The starting design is an antibody Fv directed at a type II toxin-antitoxin system toxin of the RelE/ParE family, from Acidobacteriota.

Target sequence: MKQIRFDPNVPAEVRSIGQQTALQILTALHRYAETGVGSVKPLSGEFEGLLRLRVGNYRVLFDETEDTITVHRVLDRKDAYR

Starting design: VH: QVQLQESGPGLVAPSQSLSITCTVSGFSLRTYAVNWVRQPPGKGLEWLGMIARSGKTYYNSALKSRLSISKDNSKSQVFLKMNSLHTDDTARYYCARMDLGAFDYWGQGTTLTVSS VL: DIVLTQSPASLSASVGETVTITCRASGNIDDNLAWYQQKQGKSPQLLVYSADRLADGVPSRFSGSGSGTQYSLKINSLQPEDFGSYYCQHSDDSSITFGGGTKLEIK

This is the structural model for those sequences.
């Protein structure tokens, strides 16, 4: 399983989400780190090099190396890509 | 240079068990999940199961009671076992590497015939 | 579990024509859909992943589209090597599903 790191702002973003939904997001992220399966799409243009994991109304923006996933943002759908 | 190759017994009698080995090269089983897929003659593709990077396994719910997937990371091998074979299990069996939810590299497949 | 319904099950077309194959999911699959080509006697080959991303080496006459529950593979200007079977595939966190397949034959 790949190591998951959060950028400094991400823990606060996750804490601002209701507990049930935050758990769903973290569970989906963990499964992706373990299996490579999830609603993941490569981004392009100004977000080149990033990936997006979709979990309900939320988007997890991250990048991925051979051994590490670095989460940059966890955003509501309406705020994504801003 | 990514390659997967299946090897298996070819012909097996009903009610017996199947073992197929997938040997991989050009990538690490610690980095990529591997999936098993079968195709009966003249029919479509059926997913059998997956072994994740961590070694956790997932199975097609209809076949779960008869399937077991395991691996040996150091030997670059993934193993499929299937018990209680029926003639309906006659198919070509593939292993495939998963990336971004899709199967980007496939083995050539090995044919299993289940017959008396 | 998600069920994928491909249509048509088979079609005949001539070289140079444009064809579209559809894949409908029983629930929202969030663009987690891939397309494969399988020529007779060969292993499947990945064409499209993440609904609309072309795999490396795939000619630009192939394109994927769709969202939610409705997805399509379009093949512009068919070539002789494009005849064969096509499958859609969805994966979620713990299961993978294939569509029933579409056989594309030369007219």
């Amino acid at each position: 399983m790949k190591q998951i790191r959060f950028d400094p702002n991400v823990p606060a973003e996750v804490r601002s989400i209701g507990q049930q939904t935050a758990l769903q997001i973290l569970t989906a992220l963990h499964r992706y780190a373990e299996t490579g399966v999830g609603s993941v799409k490569p981004l392009s243009g100004e977000f080149e090099g990033l990936l997006r994991l979709r979990v309900g109304n939320y988007r997890v923006l991250f990048d991925e190396t051979e051994d590490t996933i670095t989460v940059h943002r966890v955003l509501d759908r309406k705020d994504a890509y801003r | 240079q990514v390659q997967l190759q299946e090897s298996g017994p070819g012909l097996v009698a009903p009610s017996q068990s199947l073992s197929i080995t997938c040997t991989v090269s050009g990538f690490s089983l610690r980095t990529y999940a591997v999936n098993w897929v079968r195709q009966p003659p003249g029919k479509g593709l059926e997913w059998l199961g997956m072994i994740a990077r961590s070694g956790k396994t997932y199975y097609n719910s209809a076949l779960k009671s008869r399937l077991s997937i395991s691996k040996d990371n150091s030997k670059s091998q993934v193993f499929l076992k299937m018990n209680s074979l029926h003639t309906d299990d006659t198919a070509r069996y593939y292993c495939a590497r998963m990336d971004l939810g899709a199967f980007d590299y496939w083995g050539q497949g090995t044919t299993l015939t289940v017959s008396s | 579990d998600i069920v994928l319904t491909q249509s048509p099950a088979s079609l005949s077309a001539s070289v140079g024509e444009t064809v579209t194959i559809t894949c409908r999911a029983s629930g929202n699959i969030d663009d987690n859909l891939a397309w494969y080509q399988q020529k007779q006697g060969k292993s499947p080959q990945l064409l499209v992943y993440s609904a609309d991303r072309l795999a490396d080496g795939v000619p630009s006459r192939f394109s994927g589209s769709g969202s939610g529950t409705q997805y399509s593979l379009k093949i512009n200007s068919l070539q002789p090597e494009d005849f064969g079977s096509y499958y859609c595939q969805h994966s979620d966190d713990s299961s993978i599903t294939f569509g029933g397949g579409t056989k594309l034959e030369i007219k």

The prefixes H: and L: mark the binder's heavy and light chains, and residues without a prefix belong to the target. Numbering runs sequentially along each chain and follows no antibody scheme. All structures and binding effects described here are model predictions, and experiments might show something different.

The Fv sits over a stretch of the target that runs from a helix (R31 to T35) through a loop (G36 to S39) into a strand (V40 to P42). CDR-H2 covers E34 and T35, while H:M50 and H:M98 rest against V37. The light chain meets the basic side of the site, where L:D30 pairs with R54 and L:D31 with K41. Each variant is compared with the working design, the best found up to that point.

## Variant 1: H:T31Y + H:S54N

H:T31 in CDR-H1 only grazes E66, while H:S54 in CDR-H2 lies against E34 and hydrogen-bonds to it. With both substituted, the modelled interface deteriorates. No reliable pose emerges, so the new contacts are unknown. Either larger side chain could be crowding its site.

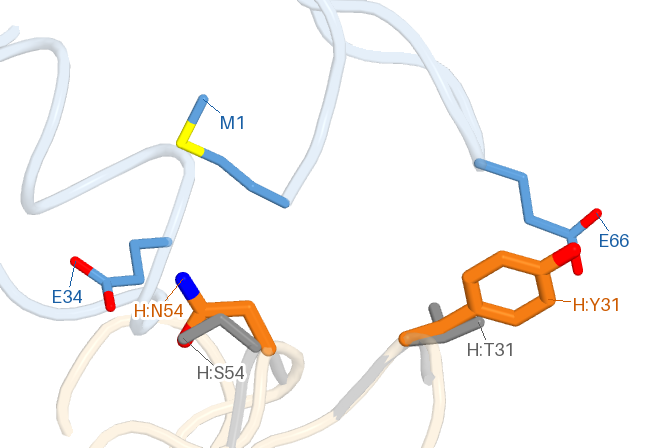
H:S54N and H:T31Y near M1, E34 and E66, overlaid on the earlier pose, with old side chains gray, new ones orange and target residues blue. Throughout, dashed lines are the polar contacts of just the one model drawn; only those that persist from model to model count as bonds in the text.

## Variant 2: H:S28K + L:N32T

H:S28 in CDR-H1 has no consistent target contact, and L:N32 in CDR-L1 brushes G38 and S39. The modelled interface improves, and this variant becomes the working design.

H:K28 forms a salt bridge with E66, and L:T32 packs against S39. Elsewhere H:L100 meets V40 and L:S50 meets K41, although H:M50 leaves V37. A long cation suits the acidic edge of the site and a compact threonine suits the loop, so either may contribute.

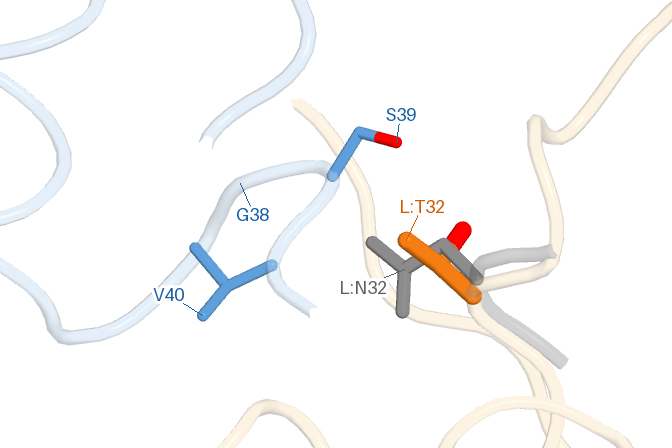
L:N32T beside G38, S39 and V40.

## Variant 3: L:S50Q + L:D92S

L:S50 in CDR-L2 hydrogen-bonds to the V40 backbone and lies against K41. L:D92 in CDR-L3 skims V37. A large improvement in the modelled interface follows, and both substitutions are kept.

L:Q50 bonds to the backbone of both G38 and V40 and packs along S39 to K41, while L:S92 makes only faint contact with R31 and V37. Neighboring light-chain residues gain contacts too, though H:A52 loses T35. Glutamine's reach and its ability to donate and accept hydrogen bonds offer a likely explanation, but removing a charge near V37 may also help.

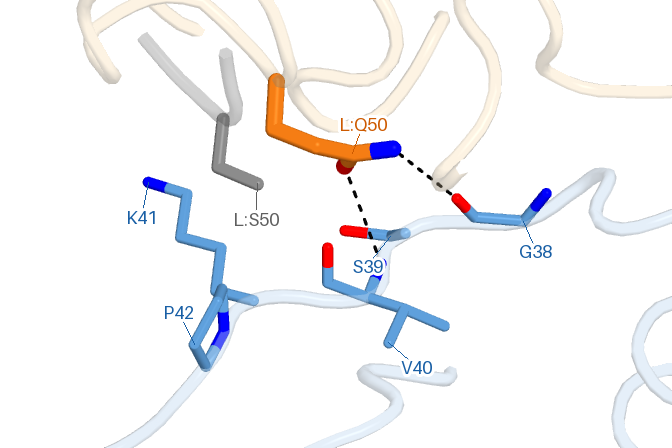
L:S50Q along the target segment G38 to P42.

## Variant 4: L:D30H + L:D52Q

In the working design, L:D30 contacts S39 and forms a salt bridge with R54, and L:D52 forms one with K41. The modelled interface deteriorates sharply, leaving no dependable pose. Removing both carboxylates probably leaves this basic patch poorly matched, though their separate roles cannot be resolved.

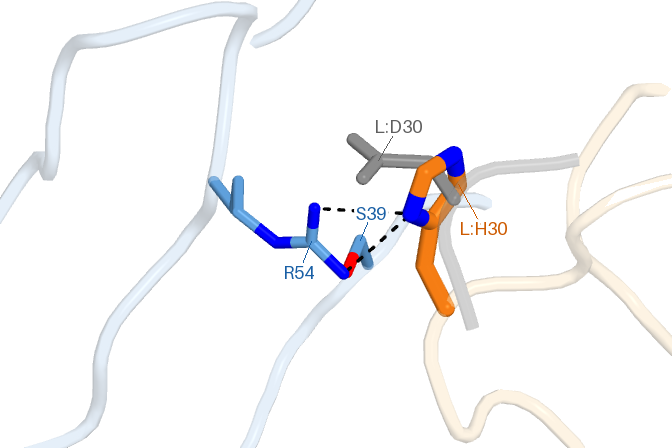
L:D30H with S39 and R54.

## Variant 5: H:M50S + L:D52W

H:M50 in CDR-H2 packs against T35, and L:D52 pairs with K41. Substituting both causes a severe deterioration of the modelled interface, and the binder cannot be placed with confidence. Serine may leave a cavity where methionine was, and tryptophan trades a complementary charge for bulk.

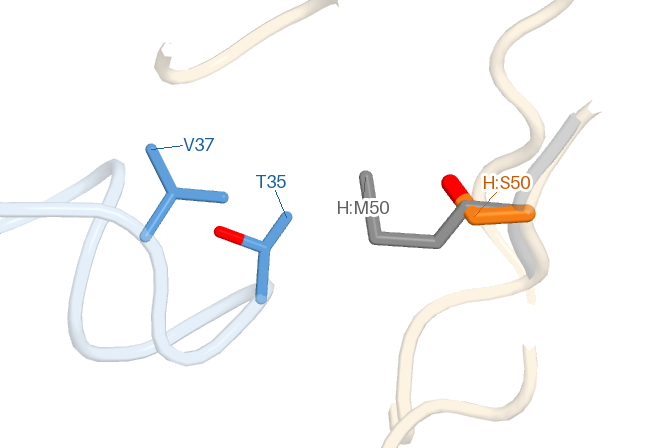
H:M50S near T35 and V37, overlaid on the earlier pose.

## Variant 6: H:R30H + H:S54R

H:R30 in CDR-H1 forms salt bridges with E66 and D67. H:S54 touches M1 and hydrogen-bonds to E34. Here the modelled interface deteriorates.

H:H30 scarcely reaches the acidic pair, and H:K28 also loses its bridge to E66. H:R54 packs against M1 and E34 and bonds to E34 through its backbone, but forms no salt bridge. Weaker charge pairing at the acidic edge is a plausible cause, as is the loss of the serine hydroxyl.

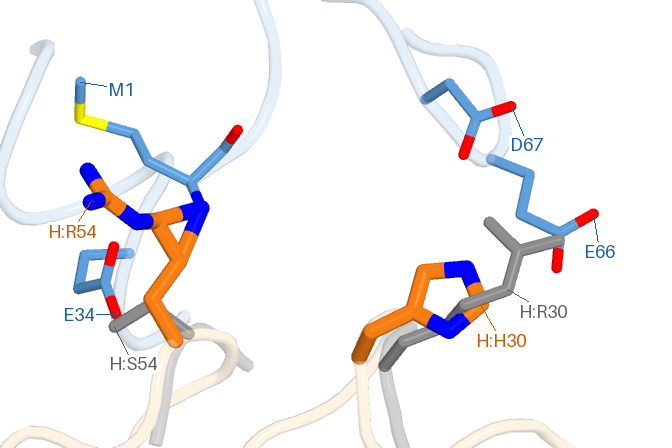
H:S54R and H:R30H with M1, E34, E66 and D67.

## Variant 7: H:S54G + L:I96Y

H:S54 contacts M1 and E34, while L:I96 in CDR-L3 has only a glancing contact with V37. The modelled interface deteriorates greatly.

The binder adopts a different pose, with H:G54 bonded backbone to backbone with E48 and L:Y96 just reaching G45 and E46. Losing the hydroxyl or adding a ring near V37 may have disfavored the original arrangement.

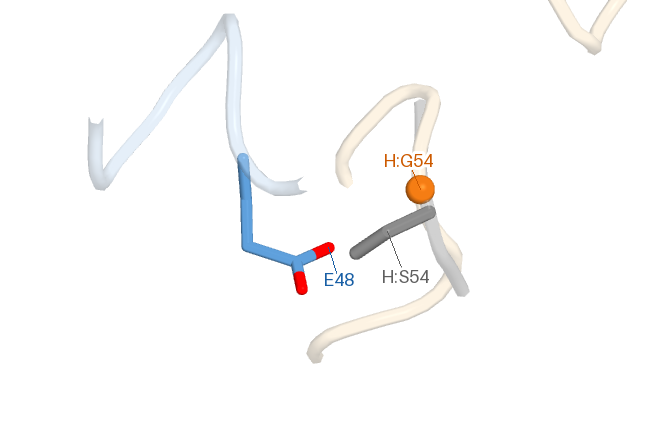
H:S54G near E48, with the earlier binder overlaid on the new pose.

## Variant 8: H:F103L

H:F103 in CDR-H3 makes no lasting contact with the target. The modelled interface is essentially unchanged, and the substitution is not kept. Leucine also stays clear of the target, which probably explains why this hydrophobic exchange matters so little.

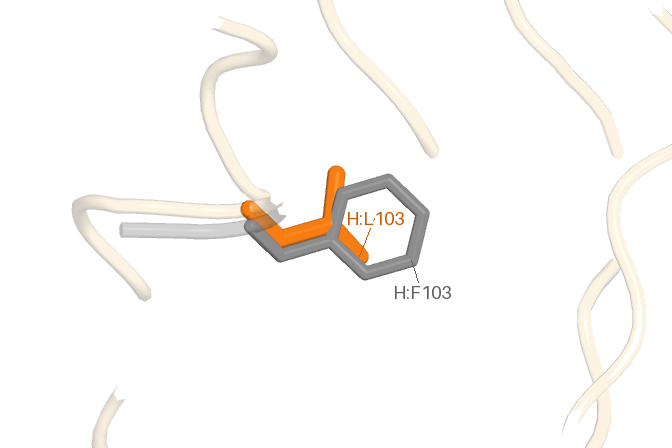
H:F103L, with no target residue close enough to draw.

## Variant 9: L:D31P

L:D31 in CDR-L1 forms salt bridges with both K41 and R54. This single substitution makes the modelled interface deteriorate sharply, and no credible pose remains. Proline removes the charge, lacks a backbone NH and restricts the loop, so the cause could be electrostatic, conformational or both.

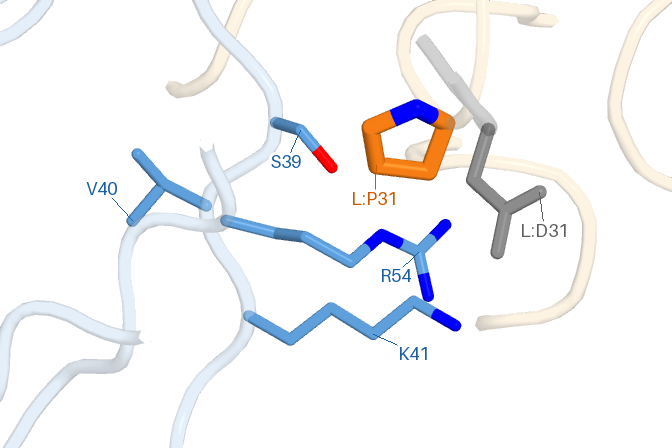
L:D31P near S39, V40, K41 and R54, overlaid on the earlier pose.

## Variant 10: H:R53Y

H:R53 in CDR-H2 hydrogen-bonds to the backbone of Y32, A33 and E34 and pairs with E64, but it also lies close to the like charge of K2. With tyrosine in its place, the modelled interface deteriorates.

H:Y53 packs against M1, K2 and E34 and bonds to the M1 backbone. The repulsion is gone, but so are the salt bridge and the bonds to the helix end, apparently at a net cost.

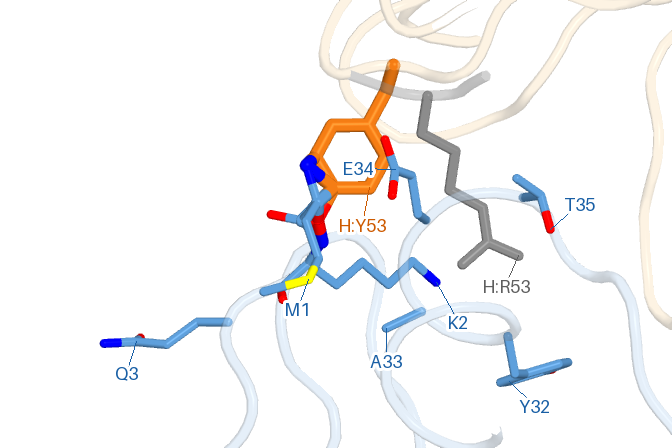
H:R53Y among M1 to Q3 and Y32 to T35.

## Variant 11: H:A52S

H:A52 in CDR-H2 rests against E34. The substitution improves the modelled interface and joins the working design.

H:S52 keeps that packing and adds a hydrogen bond to E34, and the backbone of H:S54 now bonds to E34 as well. The hydroxyl seems to give the glutamate an extra polar partner with little added bulk.

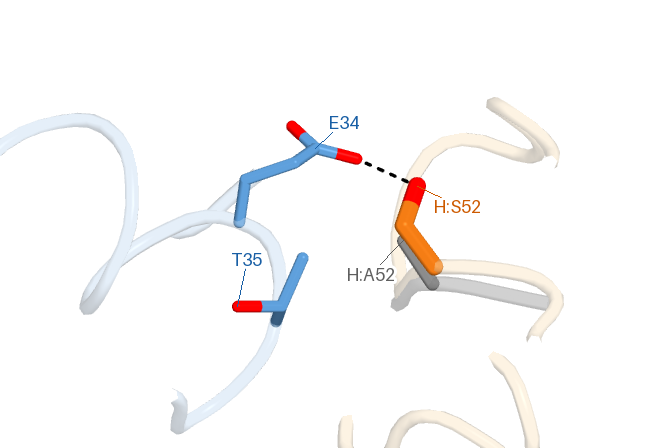
H:A52S beside E34 and T35.

## Variant 12: H:G101Q

H:G101 in CDR-H3 forms a main-chain hydrogen bond with the backbone of G36. The modelled interface deteriorates markedly, and the pose becomes uncertain. So close an approach between backbones probably leaves no room for glutamine, or needs a conformation that favors glycine.

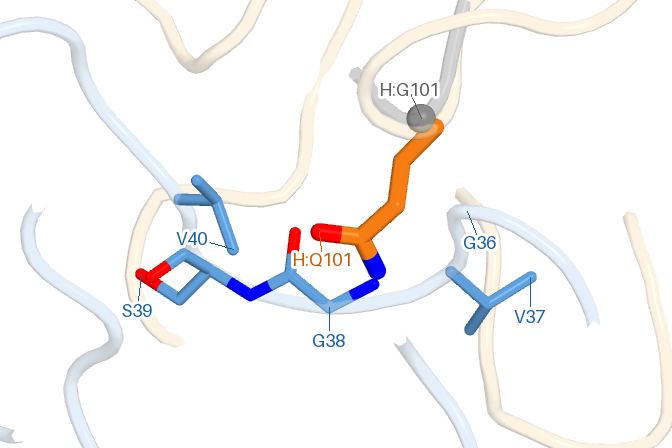
H:G101Q near G36 to V40, overlaid on the earlier pose.

## Variant 13: H:S52G + H:R53L + L:S91T

H:S52 hydrogen-bonds to E34, and H:R53 engages the helix end and E64 while lying near K2. L:S91 in CDR-L3 touches V37 and bonds backbone to backbone with G38. Together the substitutions improve the modelled interface, and all are carried forward.

H:G52 hardly contacts E34, but H:L53 packs against M1 and K2 and holds E34 through backbone hydrogen bonds. L:T91 keeps the G38 bond without the V37 contact, and H:L100 loses contact with Y32. Leucine, unlike tyrosine, may relieve the repulsion from K2 while preserving the main-chain link to E34. No substitution can be credited alone, and the hydroxyl at H:52 is evidently dispensable in this combination.

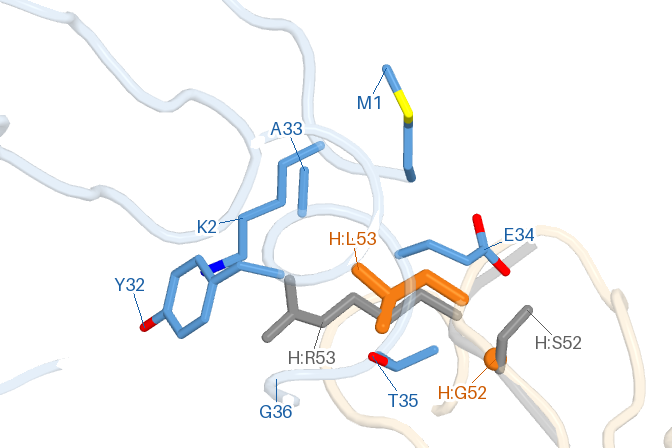
H:R53L and H:S52G with M1, K2 and Y32 to G36.

## Variant 14: H:G55K

H:G55 in CDR-H2 sits at the fringe of E34. The modelled interface holds about level, so the working design keeps glycine. Lysine is equally marginal and forms no salt bridge, suggesting that a nearby opposite charge offers little unless the geometry allows pairing.

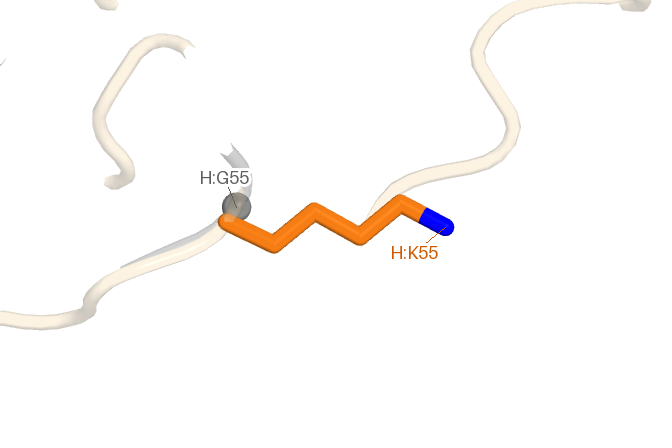
H:G55K, with no target residue near enough to show.

## Variant 15: H:L100F + L:Y49F

H:L100 in CDR-H3 packs against V40, and the framework residue L:Y49 lightly touches P42. The result is a deterioration of the modelled interface.

H:F100 still meets V40, but L:F49 has no stable contact. Although L:T91 gains V37, H:M98 loses G36, L:D30 loses its packing on S39, and L:D31 loses its bridge to R54. These scattered changes suggest a shift in fit, which either substitution could cause.

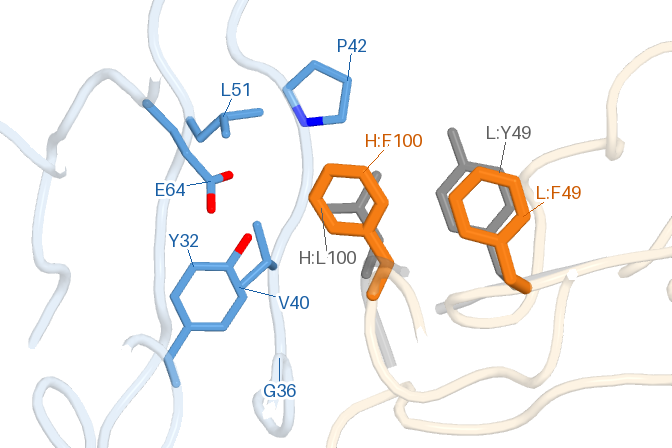
H:L100F and L:Y49F with Y32, G36, V40, P42, L51 and E64.

## Variant 16: H:Y58H + L:Y49H + L:D52W

H:Y58 in CDR-H2 lies against T35, L:Y49 grazes P42, and L:D52 pairs with K41. The modelled interface deteriorates severely and yields no trustworthy pose. The missing carboxylate is again a suspect, but the smaller, more polar histidine rings may also pack less well.

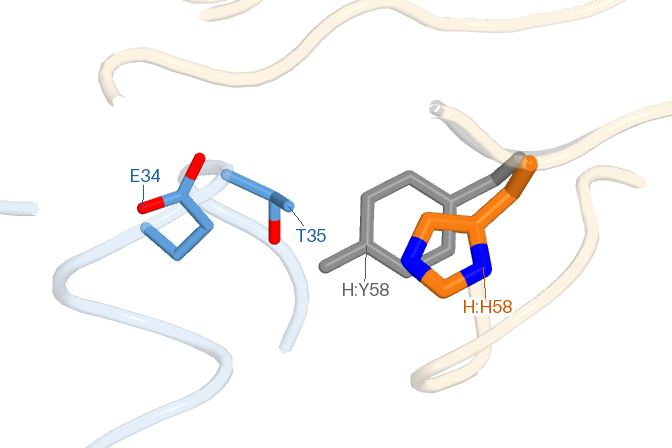
H:Y58H near E34 and T35, overlaid on the earlier pose.

## Variant 17: H:S54D + L:D52F

H:S54 bonds to E34 through both side chain and backbone, while L:D52 supplies a salt bridge to K41. A large deterioration of the modelled interface results.

H:D54 contacts M1 and keeps a backbone bond to E34, but places its negative charge beside that glutamate. L:F52 makes no regular contact. New backbone bonds from H:G55 and H:K56 to E34 appear, as does a bridge from L:D30 to R52, while the bridge from H:K28 to E66 and some heavy-chain packing vanish. Poorer charge matching on both sides of the site probably outweighs the gains.

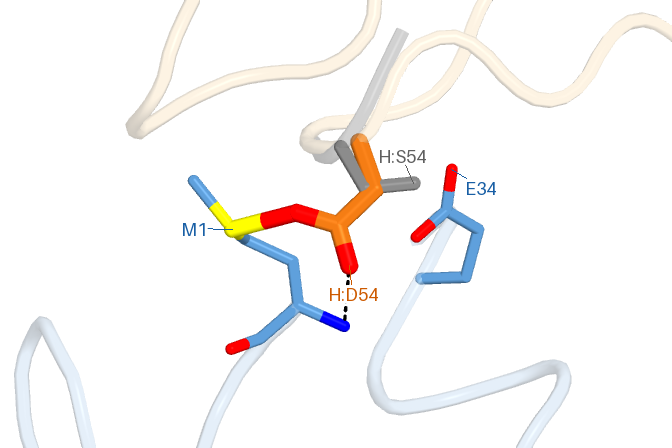
H:S54D beside M1 and E34.

## Variant 18: H:A33S

H:A33 in CDR-H1 packs against T35. The modelled interface shows no appreciable change, and alanine stays. H:S33 adds a hydrogen bond to the T35 backbone and H:M98 gains contact with V37, so the contacts alone do not explain the lack of benefit.

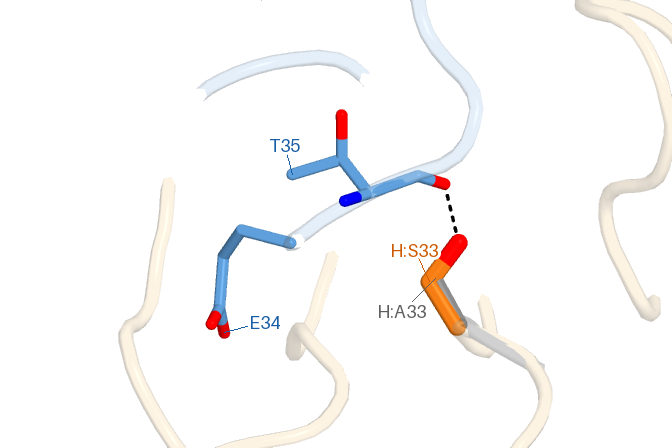
H:A33S beside E34 and T35.

## What the target asks of a binder

The best design is variant 13. Relative to the start it carries H:S28K + H:A52G + H:R53L + L:N32T + L:S50Q + L:S91T + L:D92S, and its modelled interface is much improved and confidently predicted.

Final design: VH: QVQLQESGPGLVAPSQSLSITCTVSGFKLRTYAVNWVRQPPGKGLEWLGMIGLSGKTYYNSALKSRLSISKDNSKSQVFLKMNSLHTDDTARYYCARMDLGAFDYWGQGTTLTVSS VL: DIVLTQSPASLSASVGETVTITCRASGNIDDTLAWYQQKQGKSPQLLVYQADRLADGVPSRFSGSGSGTQYSLKINSLQPEDFGSYYCQHTSDSSITFGGGTKLEIK

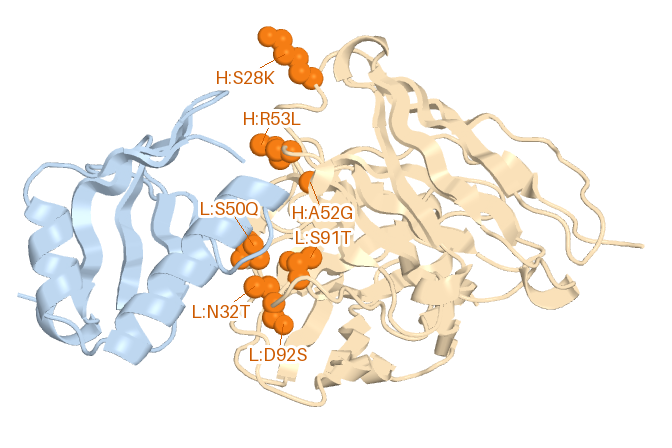
The whole final complex, with the target pale blue, the binder pale orange and side chains that differ from the start as orange spheres.

The predictions favor a binder that follows the target's exposed backbone from G36 to P42. This means glycine at H:101 against G36, a main-chain bond from L:91 to G38, and a polar side chain with reach, such as L:Q50, along G38 to K41. Compact L:T32 fits beside the loop, while H:M50, H:Y58 and H:L100 provide packing against T35, V37 and V40.

They also favor matched charges on the flanks: aspartates at L:30, L:31 and L:52 facing K41 and R54, and basic residues at H:28 and H:30 toward E66 and D67. Around E34, the preferred arrangement is a small residue at H:52, serine at H:54 and a residue at H:53 that preserves the backbone bond, with leucine serving in the final combination.

The clearest changes to avoid, each tested alone, are proline at L:31, glutamine at H:101 and tyrosine at H:53. Every variant that replaces H:S54 or L:D52 also fares worse in the predictions, though always alongside another substitution, so the case for keeping those residues is consistent but indirect.